The binder covers a stretch of helical surface, rich in aromatic side chains, and an adjoining loop on its target, a Eubacteriales protein containing a Firmicutes-type TetR transcriptional regulator C-terminal domain.

Target sequence: MEEIREVCNYFYENRNFYRKALKVEGQNSFSEHFREYCEPILKFRLSNYLLGDDIDDFELNFFTDAIVCTIERWLLEKDCMTSDELVDRLLRLVRRSTETLHEELNPKE

The starting design is a 68-residue minibinder that meets this surface with two helices: SIKDKKENAKEVLKGALKHAKKYEKKVKANGGKSLLDDFKLAHSKVTAEQAKKEILKLEAEEEEAAAN

The predicted pose of the binder on its target:
Amino acid sequence: MEEIREVCNYFYENRNFYRKALKVEGQNSFSEHFREYCEPILKFRLSNYLLGDDIDDFELNFFTDAIVCTIERWLLEKDCMTSDELVDRLLRLVRRSTETLHEELNPKE
Amino acid sequence: SIKDKKENAKEVLKGALKHAKKYEKKVKANGGKSLLDDFKLAHSKVTAEQAKKEILKLEAEEEEAAAN
């Protein structure tokens, strides 16, 4: 998640530019490139929460899409919160979600 | 308007090219060992390409409007 925090810091520091870039009509190249950056980081992080169990592709895609979409919406908000607050909120959501998933994948017997 | 959109796309192109130049130097300096700098460089290049396409689209629209 440190790599994602660093990119969010970068986007926040340059938010006037990236807000203008997001208005350029056409492909969602911002989203696709950012997704490619996030996905391997999330696969590694989520697998650690699952104690080395493989995250399936559906779950990985769900979390990756949700995080990317949330960050893009955040950049467009008129009164966007700081990148640190954003990432802290995302981390809390990911931790809670993966704890539930871990319990379902590894029930105590 | 077309004029406002074209002005925005030109600003984005200029900024994206400036970012790409900056991060190309950083990637060379770190020997391609920074995932973040690689992302910044690649993203800046794609942003510049999209801005160029938008400008060309808008110039074609201006020519059509002027012809009518």

All structures here are computed, and calculation rather than measurement decides whether a change strengthens, weakens or preserves binding. Every mutation is in the binder and is made on the current lead, the best design so far, which at first is the starting design.

## Mutant 1

What does V12→Y + E54→R, one mutation in each helix, do to binding?

It is predicted to impair binding severely. In the starting design, V12 nestles against target K20, A21 and V24, while E54 lies against target V24 and the like-charged E25. Arginine looks a natural partner for E25, but the mutant cannot be placed reliably on the target. Tyrosine may be too large for valine's site, though the two effects cannot be separated.

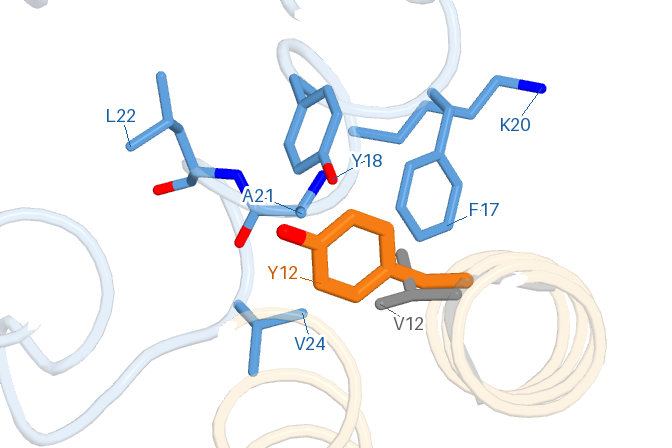
V12→Y overlaid on the earlier pose near target K20, A21 and V24, with the old side chain gray, the new one orange and target residues blue. Here and below, any dashes link polar atoms that lie close in one sampled model; the text follows the consensus of the predictions, so the two can differ.

## Mutant 2

How does F39→L in helix 2 fare?

The calculation strongly disfavors it. F39 sits among target V7, F11, H33, F34 and Y37, a largely aromatic pocket, and with leucine no dependable binding mode emerges. Leucine is still hydrophobic, so the ring's size and flat shape probably matter.

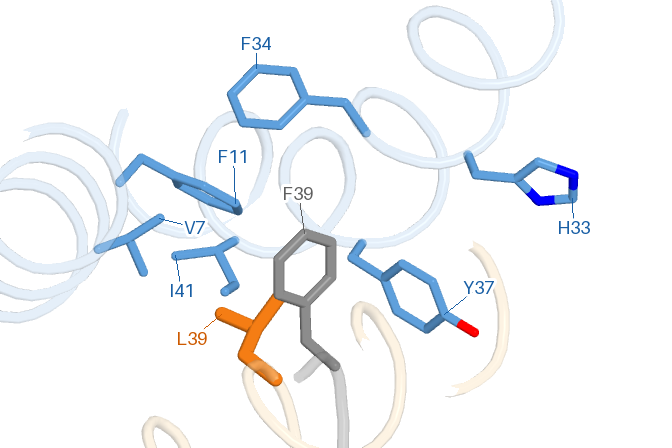
F39→L with target V7, F11, H33, F34 and Y37.

## Mutant 3

What follows from L35→F + K40→D, both in helix 2?

The mutant is expected to be a much weaker binder. L35 only grazes target Y37 and K40 lies along target Y10, while the mutant's placement is too uncertain to read. Short, charged aspartate may be a poor substitute for lysine's long chain against a ring, but the added bulk at 35 could also be responsible.

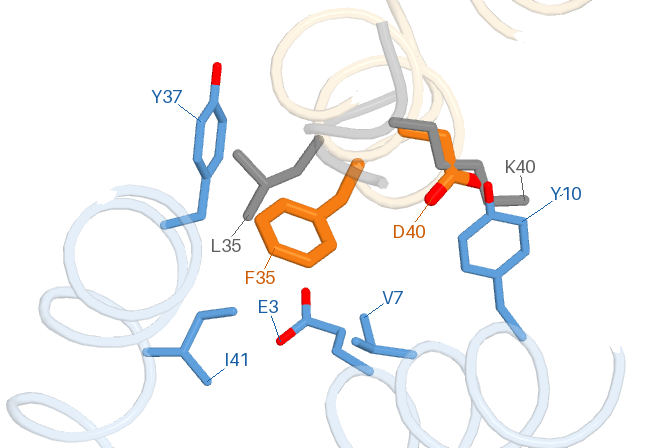
L35→F + K40→D with target V7, Y10 and Y37.

## Mutant 4

What is the effect of V46→G in helix 2?

It is predicted to improve binding and becomes the current lead. V46 rests on target S29 and H33, whereas glycine merely brushes target Q27 and S29. The gains lie elsewhere: binder H43 forms hydrogen bonds to target S29, including one involving backbone, and binder F39 reaches target F30. Valine branches close to the backbone, so removing it may let the helix settle better against the loop.

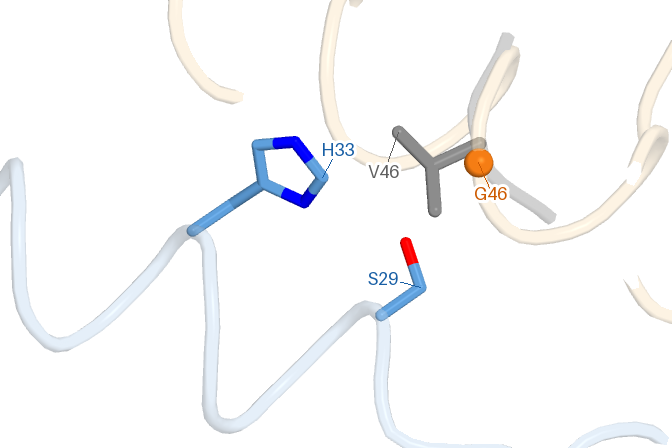
V46→G with target S29 and H33.

## Mutant 5

How does L35→K + A42→Q in helix 2 compare with the current lead?

Predicted binding is essentially unchanged, and neither mutation is kept. Lysine takes over leucine's contact with target Y37, and glutamine takes over alanine's with target H33. Both have methylene groups that can plausibly stand in for a nonpolar side chain.

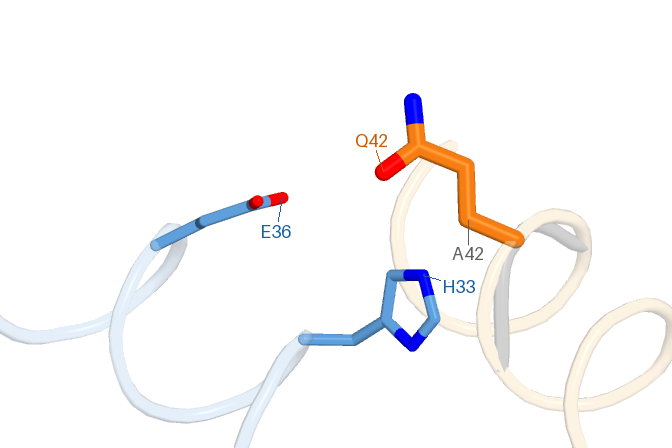
A42→Q with target H33 and E36.

## Mutant 6

What happens with Y23→N in helix 1 + F39→L in helix 2?

The pair is predicted to impair binding. Asparagine nearly loses the contact that Y23 makes with target Y10. Leucine keeps target V7, H33, F34 and Y37 but no longer reaches F11 or F30, and binder H43 loses its hydrogen bond to the target F30 backbone. Both mutations remove a ring from an aromatic neighborhood, and either could contribute.

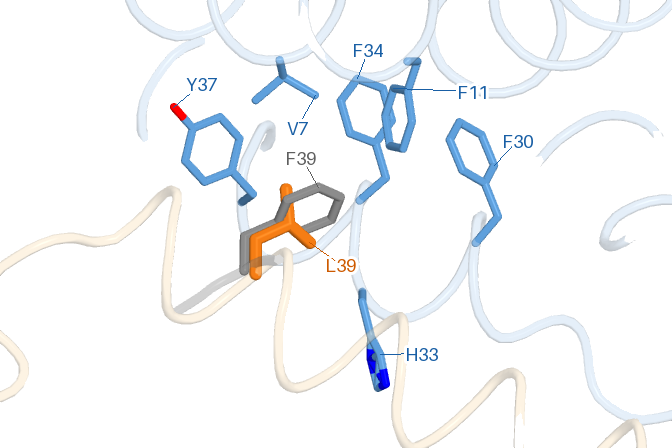
F39→L with target V7, F11, F30, H33, F34 and Y37.

## Mutant 7

Where does N8→H in helix 1 leave the design?

The calculation rates it level with the current lead, which stays. Histidine preserves asparagine's hydrogen bond to the target K20 backbone and adds contact with target K20 and K23. Binder F39 also reaches target Y10, but binder H43 loses hydrogen bonds to target S29 and F30, so the changes may cancel.

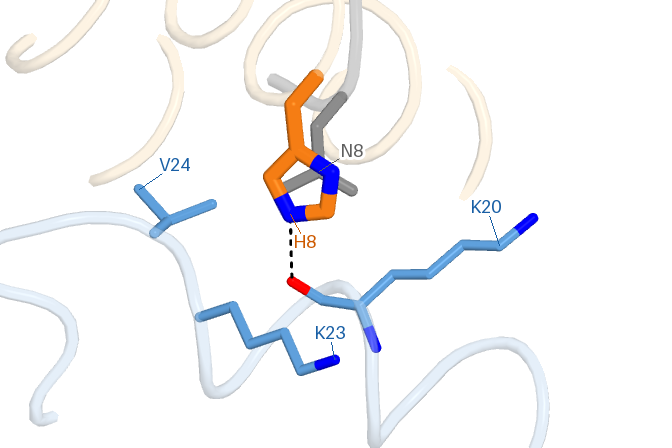
N8→H with target K20, K23 and V24.

## Mutant 8

What comes of V12→F in helix 1 + A42→Q in helix 2?

This mutant is expected to be a far weaker binder. In the current lead, V12 fits among target F17, K20, A21 and V24, and A42 touches target H33; the mutant yields no trustworthy complex. Since A42→Q is tolerated in mutant 5, suspicion falls on phenylalanine. As with tyrosine in mutant 1, a ring probably overfills the site.

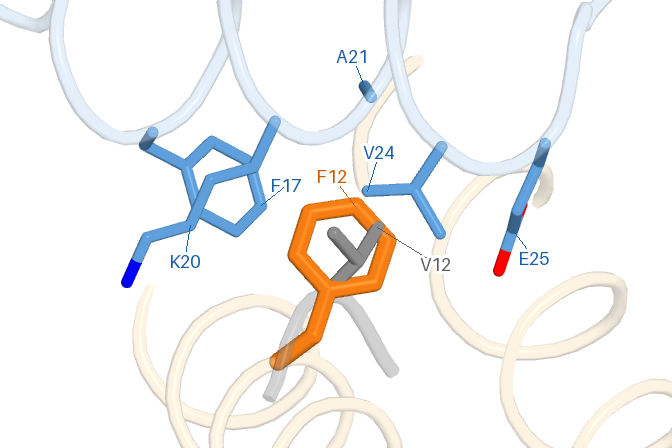
V12→F with target F17, K20, A21 and V24.

## Mutant 9

What does the calculation make of F39→D in helix 2?

It is heavily disfavored. Of phenylalanine's pocket contacts, aspartate retains only target Y37. Binder H43 gains contact with target H33 but loses its hydrogen bonds to target S29, and binder L35 leaves Y37. A small, charged group likely neither fills this pocket nor tolerates being shielded from water.

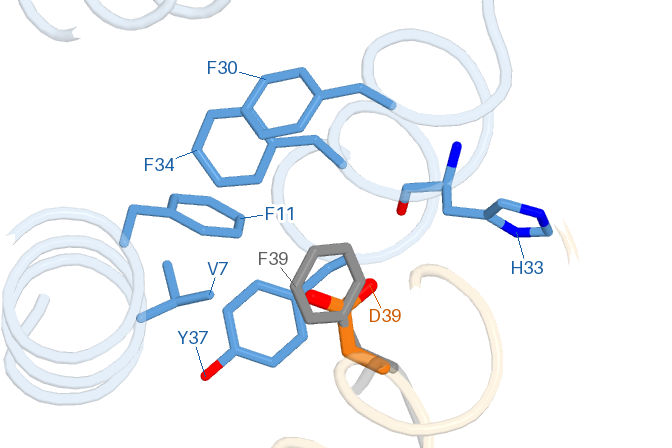
F39→D with target V7, F11, F30, H33, F34 and Y37.

## Mutant 10

How does T47→V in helix 2 affect binding?

No real change is predicted, so threonine stays. T47 has a backbone-involving hydrogen bond with target S29, whereas the similarly sized valine only skims target F17, A21, Q27 and S29. Binder Q50 also loses a hydrogen bond to the S29 backbone. These bonds appear dispensable here.

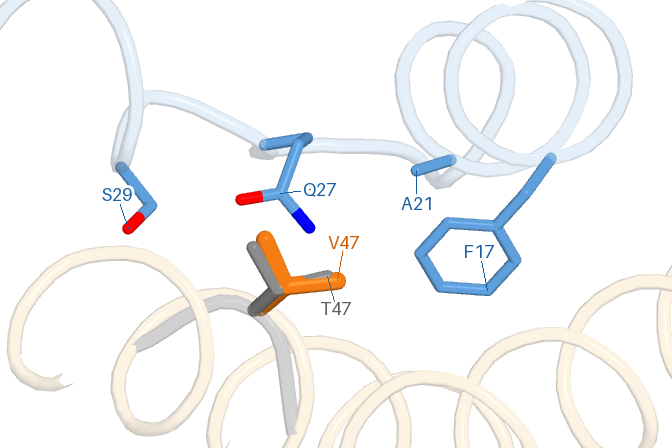
T47→V with target F17, A21, Q27 and S29.

## Mutant 11

What is the result of L36→A + E54→Y in helix 2?

The mutant is expected to bind about as well as the current lead and is not carried forward. Alanine keeps leucine's contact with target E6 but loses V7. Tyrosine still lies on target V24 and E25, without glutamate's like charge. Elsewhere, binder L35 gains target E3 and I41, while binder D37 comes near the like-charged target E6. Gains and losses may balance.

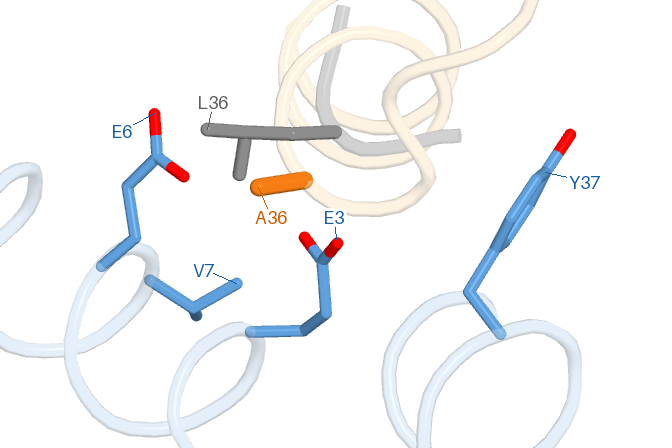
L36→A with target E3, E6, V7 and Y37.

## Mutant 12

How does the design respond to H19→F in helix 1 + G46→L in helix 2?

The pair is favored by the calculation and becomes the current lead. H19 touches target F17, and phenylalanine covers both F17 and N14, offering a nonpolar ring to an aromatic neighbor. Leucine restores the contacts with target S29 and H33 that glycine lacks. It suits a helix better and branches farther out than valine, so it may fill the space without crowding. Binder H43 gains target H33, though binder E11, F39 and A42 each lose some contact. Neither mutation can be credited alone.

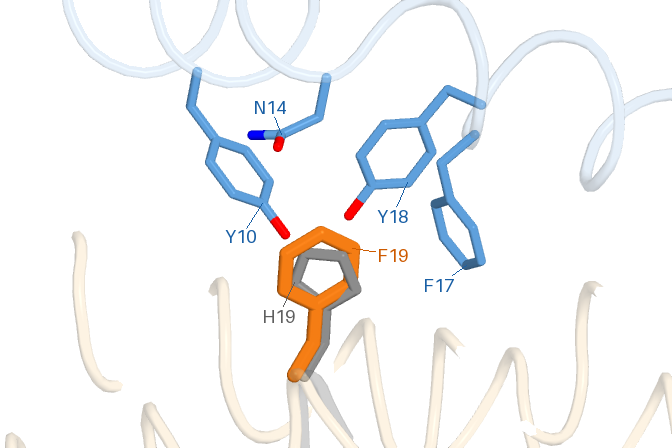
H19→F with target Y10, N14, F17 and Y18.

## Mutant 13

What does Q50→R + E54→M in helix 2 bring?

It is predicted to impair binding sharply. Q50 rests on target Q27 and hydrogen-bonds to the side chain and backbone of target N28. Arginine trades these for a salt bridge with target E25 and a bond to the target S29 backbone. Methionine keeps target V24 but drops E54's hydrogen bond to the E25 backbone. Binder H43 and L46 also leave S29, and binder N8 loses its bond to target K20. The new bonds apparently cannot make up for this rearrangement.

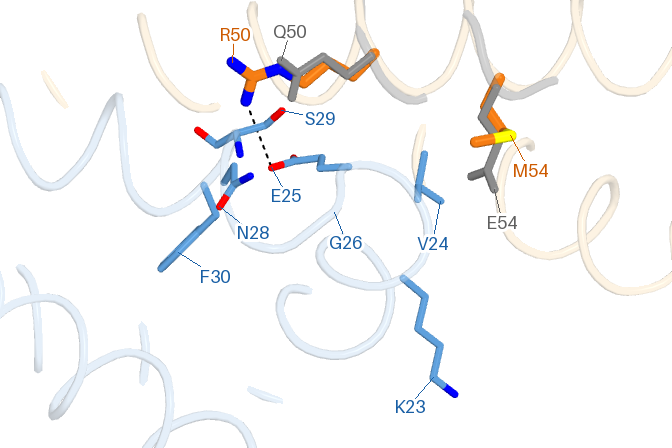
Q50→R + E54→M with target V24, E25, N28 and S29.

## Mutant 14

How does T47→I in helix 2 perform?

It is expected to give a weaker binder. Threonine sits lightly near target F17, A21 and S29, while isoleucine presses against F17, Y18 and A21. However, binder H43 shifts from target S29 to F30, and binder Q50 loses target Q27 and its bond to the N28 backbone. Given valine's neutral result on an earlier lead, the extra bulk may be what disturbs the loop contacts.

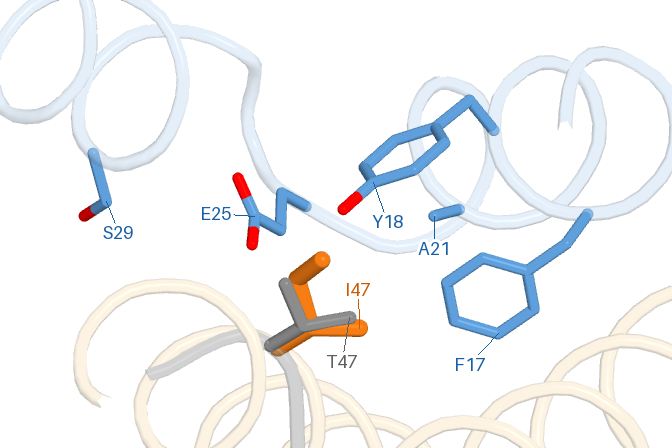
T47→I with target F17, Y18, A21 and S29.

## Mutant 15

What does L35→K in helix 2 do on its own?

The calculation disfavors it. Leucine lies against target Y37, which lysine now hardly reaches, and binder H43 and Q50 lose the same loop contacts as in mutant 14. Lysine holds on to Y37 in mutant 5, with a different lead and A42→Q, so its effect seems to depend on context. The local contacts do not explain the distant losses.

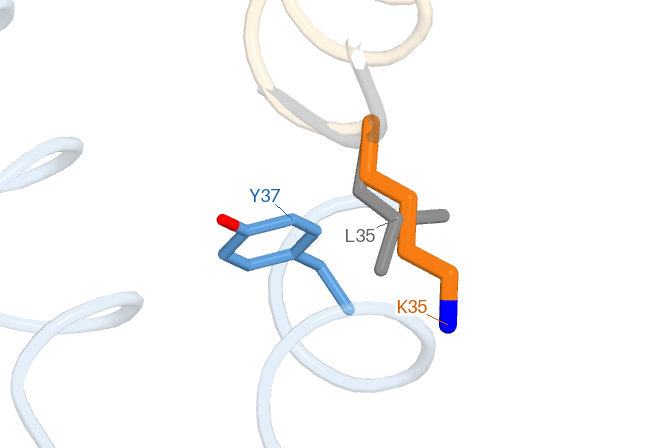
L35→K with target Y37.

## Mutant 16

What is the outcome of F19→Y + Y23→K in helix 1?

The mutant is expected to be a much weaker binder. F19 covers target N14 and F17, and Y23 meets target Y10, but the mutant has no credible position on the target. The added hydroxyl at 19 may fit poorly, or the ring at 23 may be missed, which would agree with mutant 6.

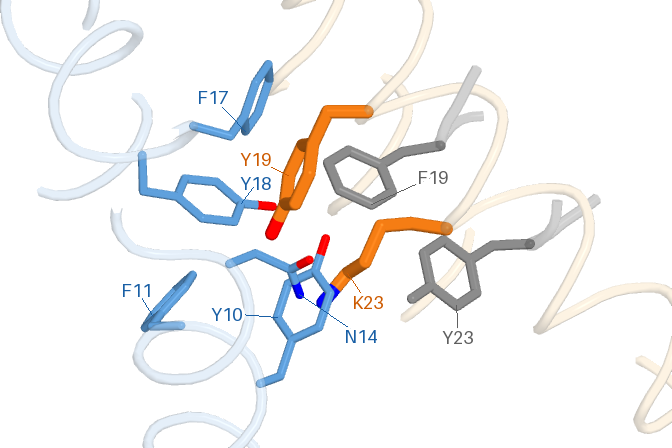
F19→Y + Y23→K overlaid on the earlier pose, with target Y10, N14 and F17.

## Mutant 17

How does E11→D in helix 1 + H43→L in helix 2 turn out?

It is predicted to impair binding greatly. E11 forms a salt bridge with target K20, and H43 sits among target F11, Y18, S29 and H33; the mutant's complex is too uncertain to interpret. Aspartate keeps the charge with less reach, while leucine gives up both a ring and hydrogen-bonding ability. Either loss could matter.

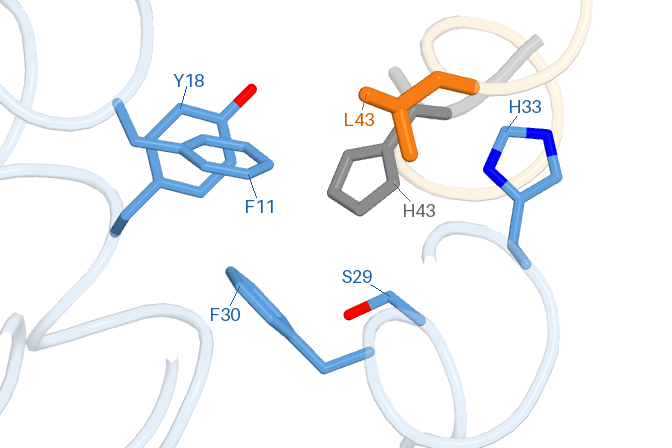
H43→L overlaid on the earlier pose, with target F11, Y18, S29 and H33.

## Mutant 18

What changes with N8→H in helix 1 + K57→R in helix 2?

Predicted binding holds steady, and the current lead is retained. Histidine reproduces asparagine's contact and backbone hydrogen bond with target K20. Arginine forms a salt bridge with target E25, which lysine scarcely reaches, but binder E54 loses its bond to the E25 backbone. One polar interaction may simply replace another.

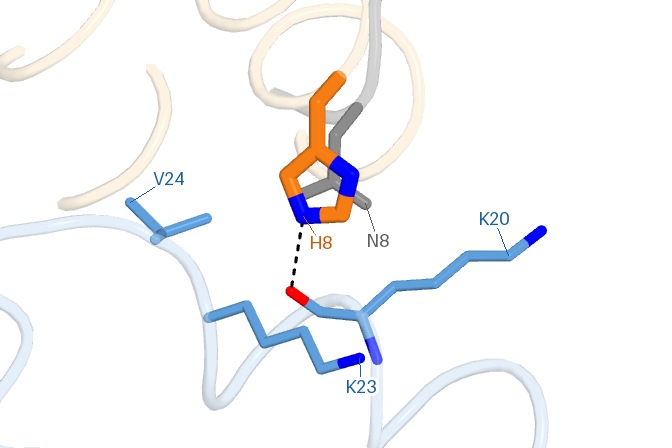
N8→H with target K20, K23 and V24.

## What the target wants

The best design overall is mutant 12, which differs from the start by H19→F + V46→L and is expected to be a far stronger binder, with a confidently modelled interface.

Final sequence: SIKDKKENAKEVLKGALKFAKKYEKKVKANGGKSLLDDFKLAHSKLTAEQAKKEILKLEAEEEEAAAN

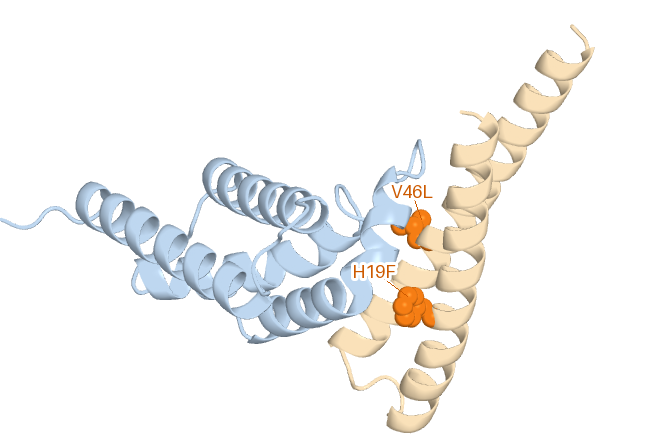
The whole final complex, with the target pale blue, the binder pale orange and side chains that differ from the start as orange spheres.

The predictions most clearly favor phenylalanine at binder position 39, in the pocket of target V7, F11, H33, F34 and Y37, and disfavor leucine or aspartate there. On evidence from paired mutations, they also favor a compact valine at 12, phenylalanine at 19 against target F17, tyrosine at 23 against target Y10, and histidine at 43. Binder E11 and K40 are best kept, though neither is tested alone.

Along the target loop, the calculation prefers leucine at binder position 46, in combination with F19, along with a side chain no larger than threonine or valine at 47 and a hydrogen-bonding glutamine at 50. Leucine is the safer choice at 35, while positions 8, 36, 42, 54 and 57 each accept a substitution in at least one setting.

The predictions argue against rings at 12, against removing the rings that face the target's aromatic residues, and against extra packing or salt bridges gained at the cost of existing contacts with target Q27 to S29.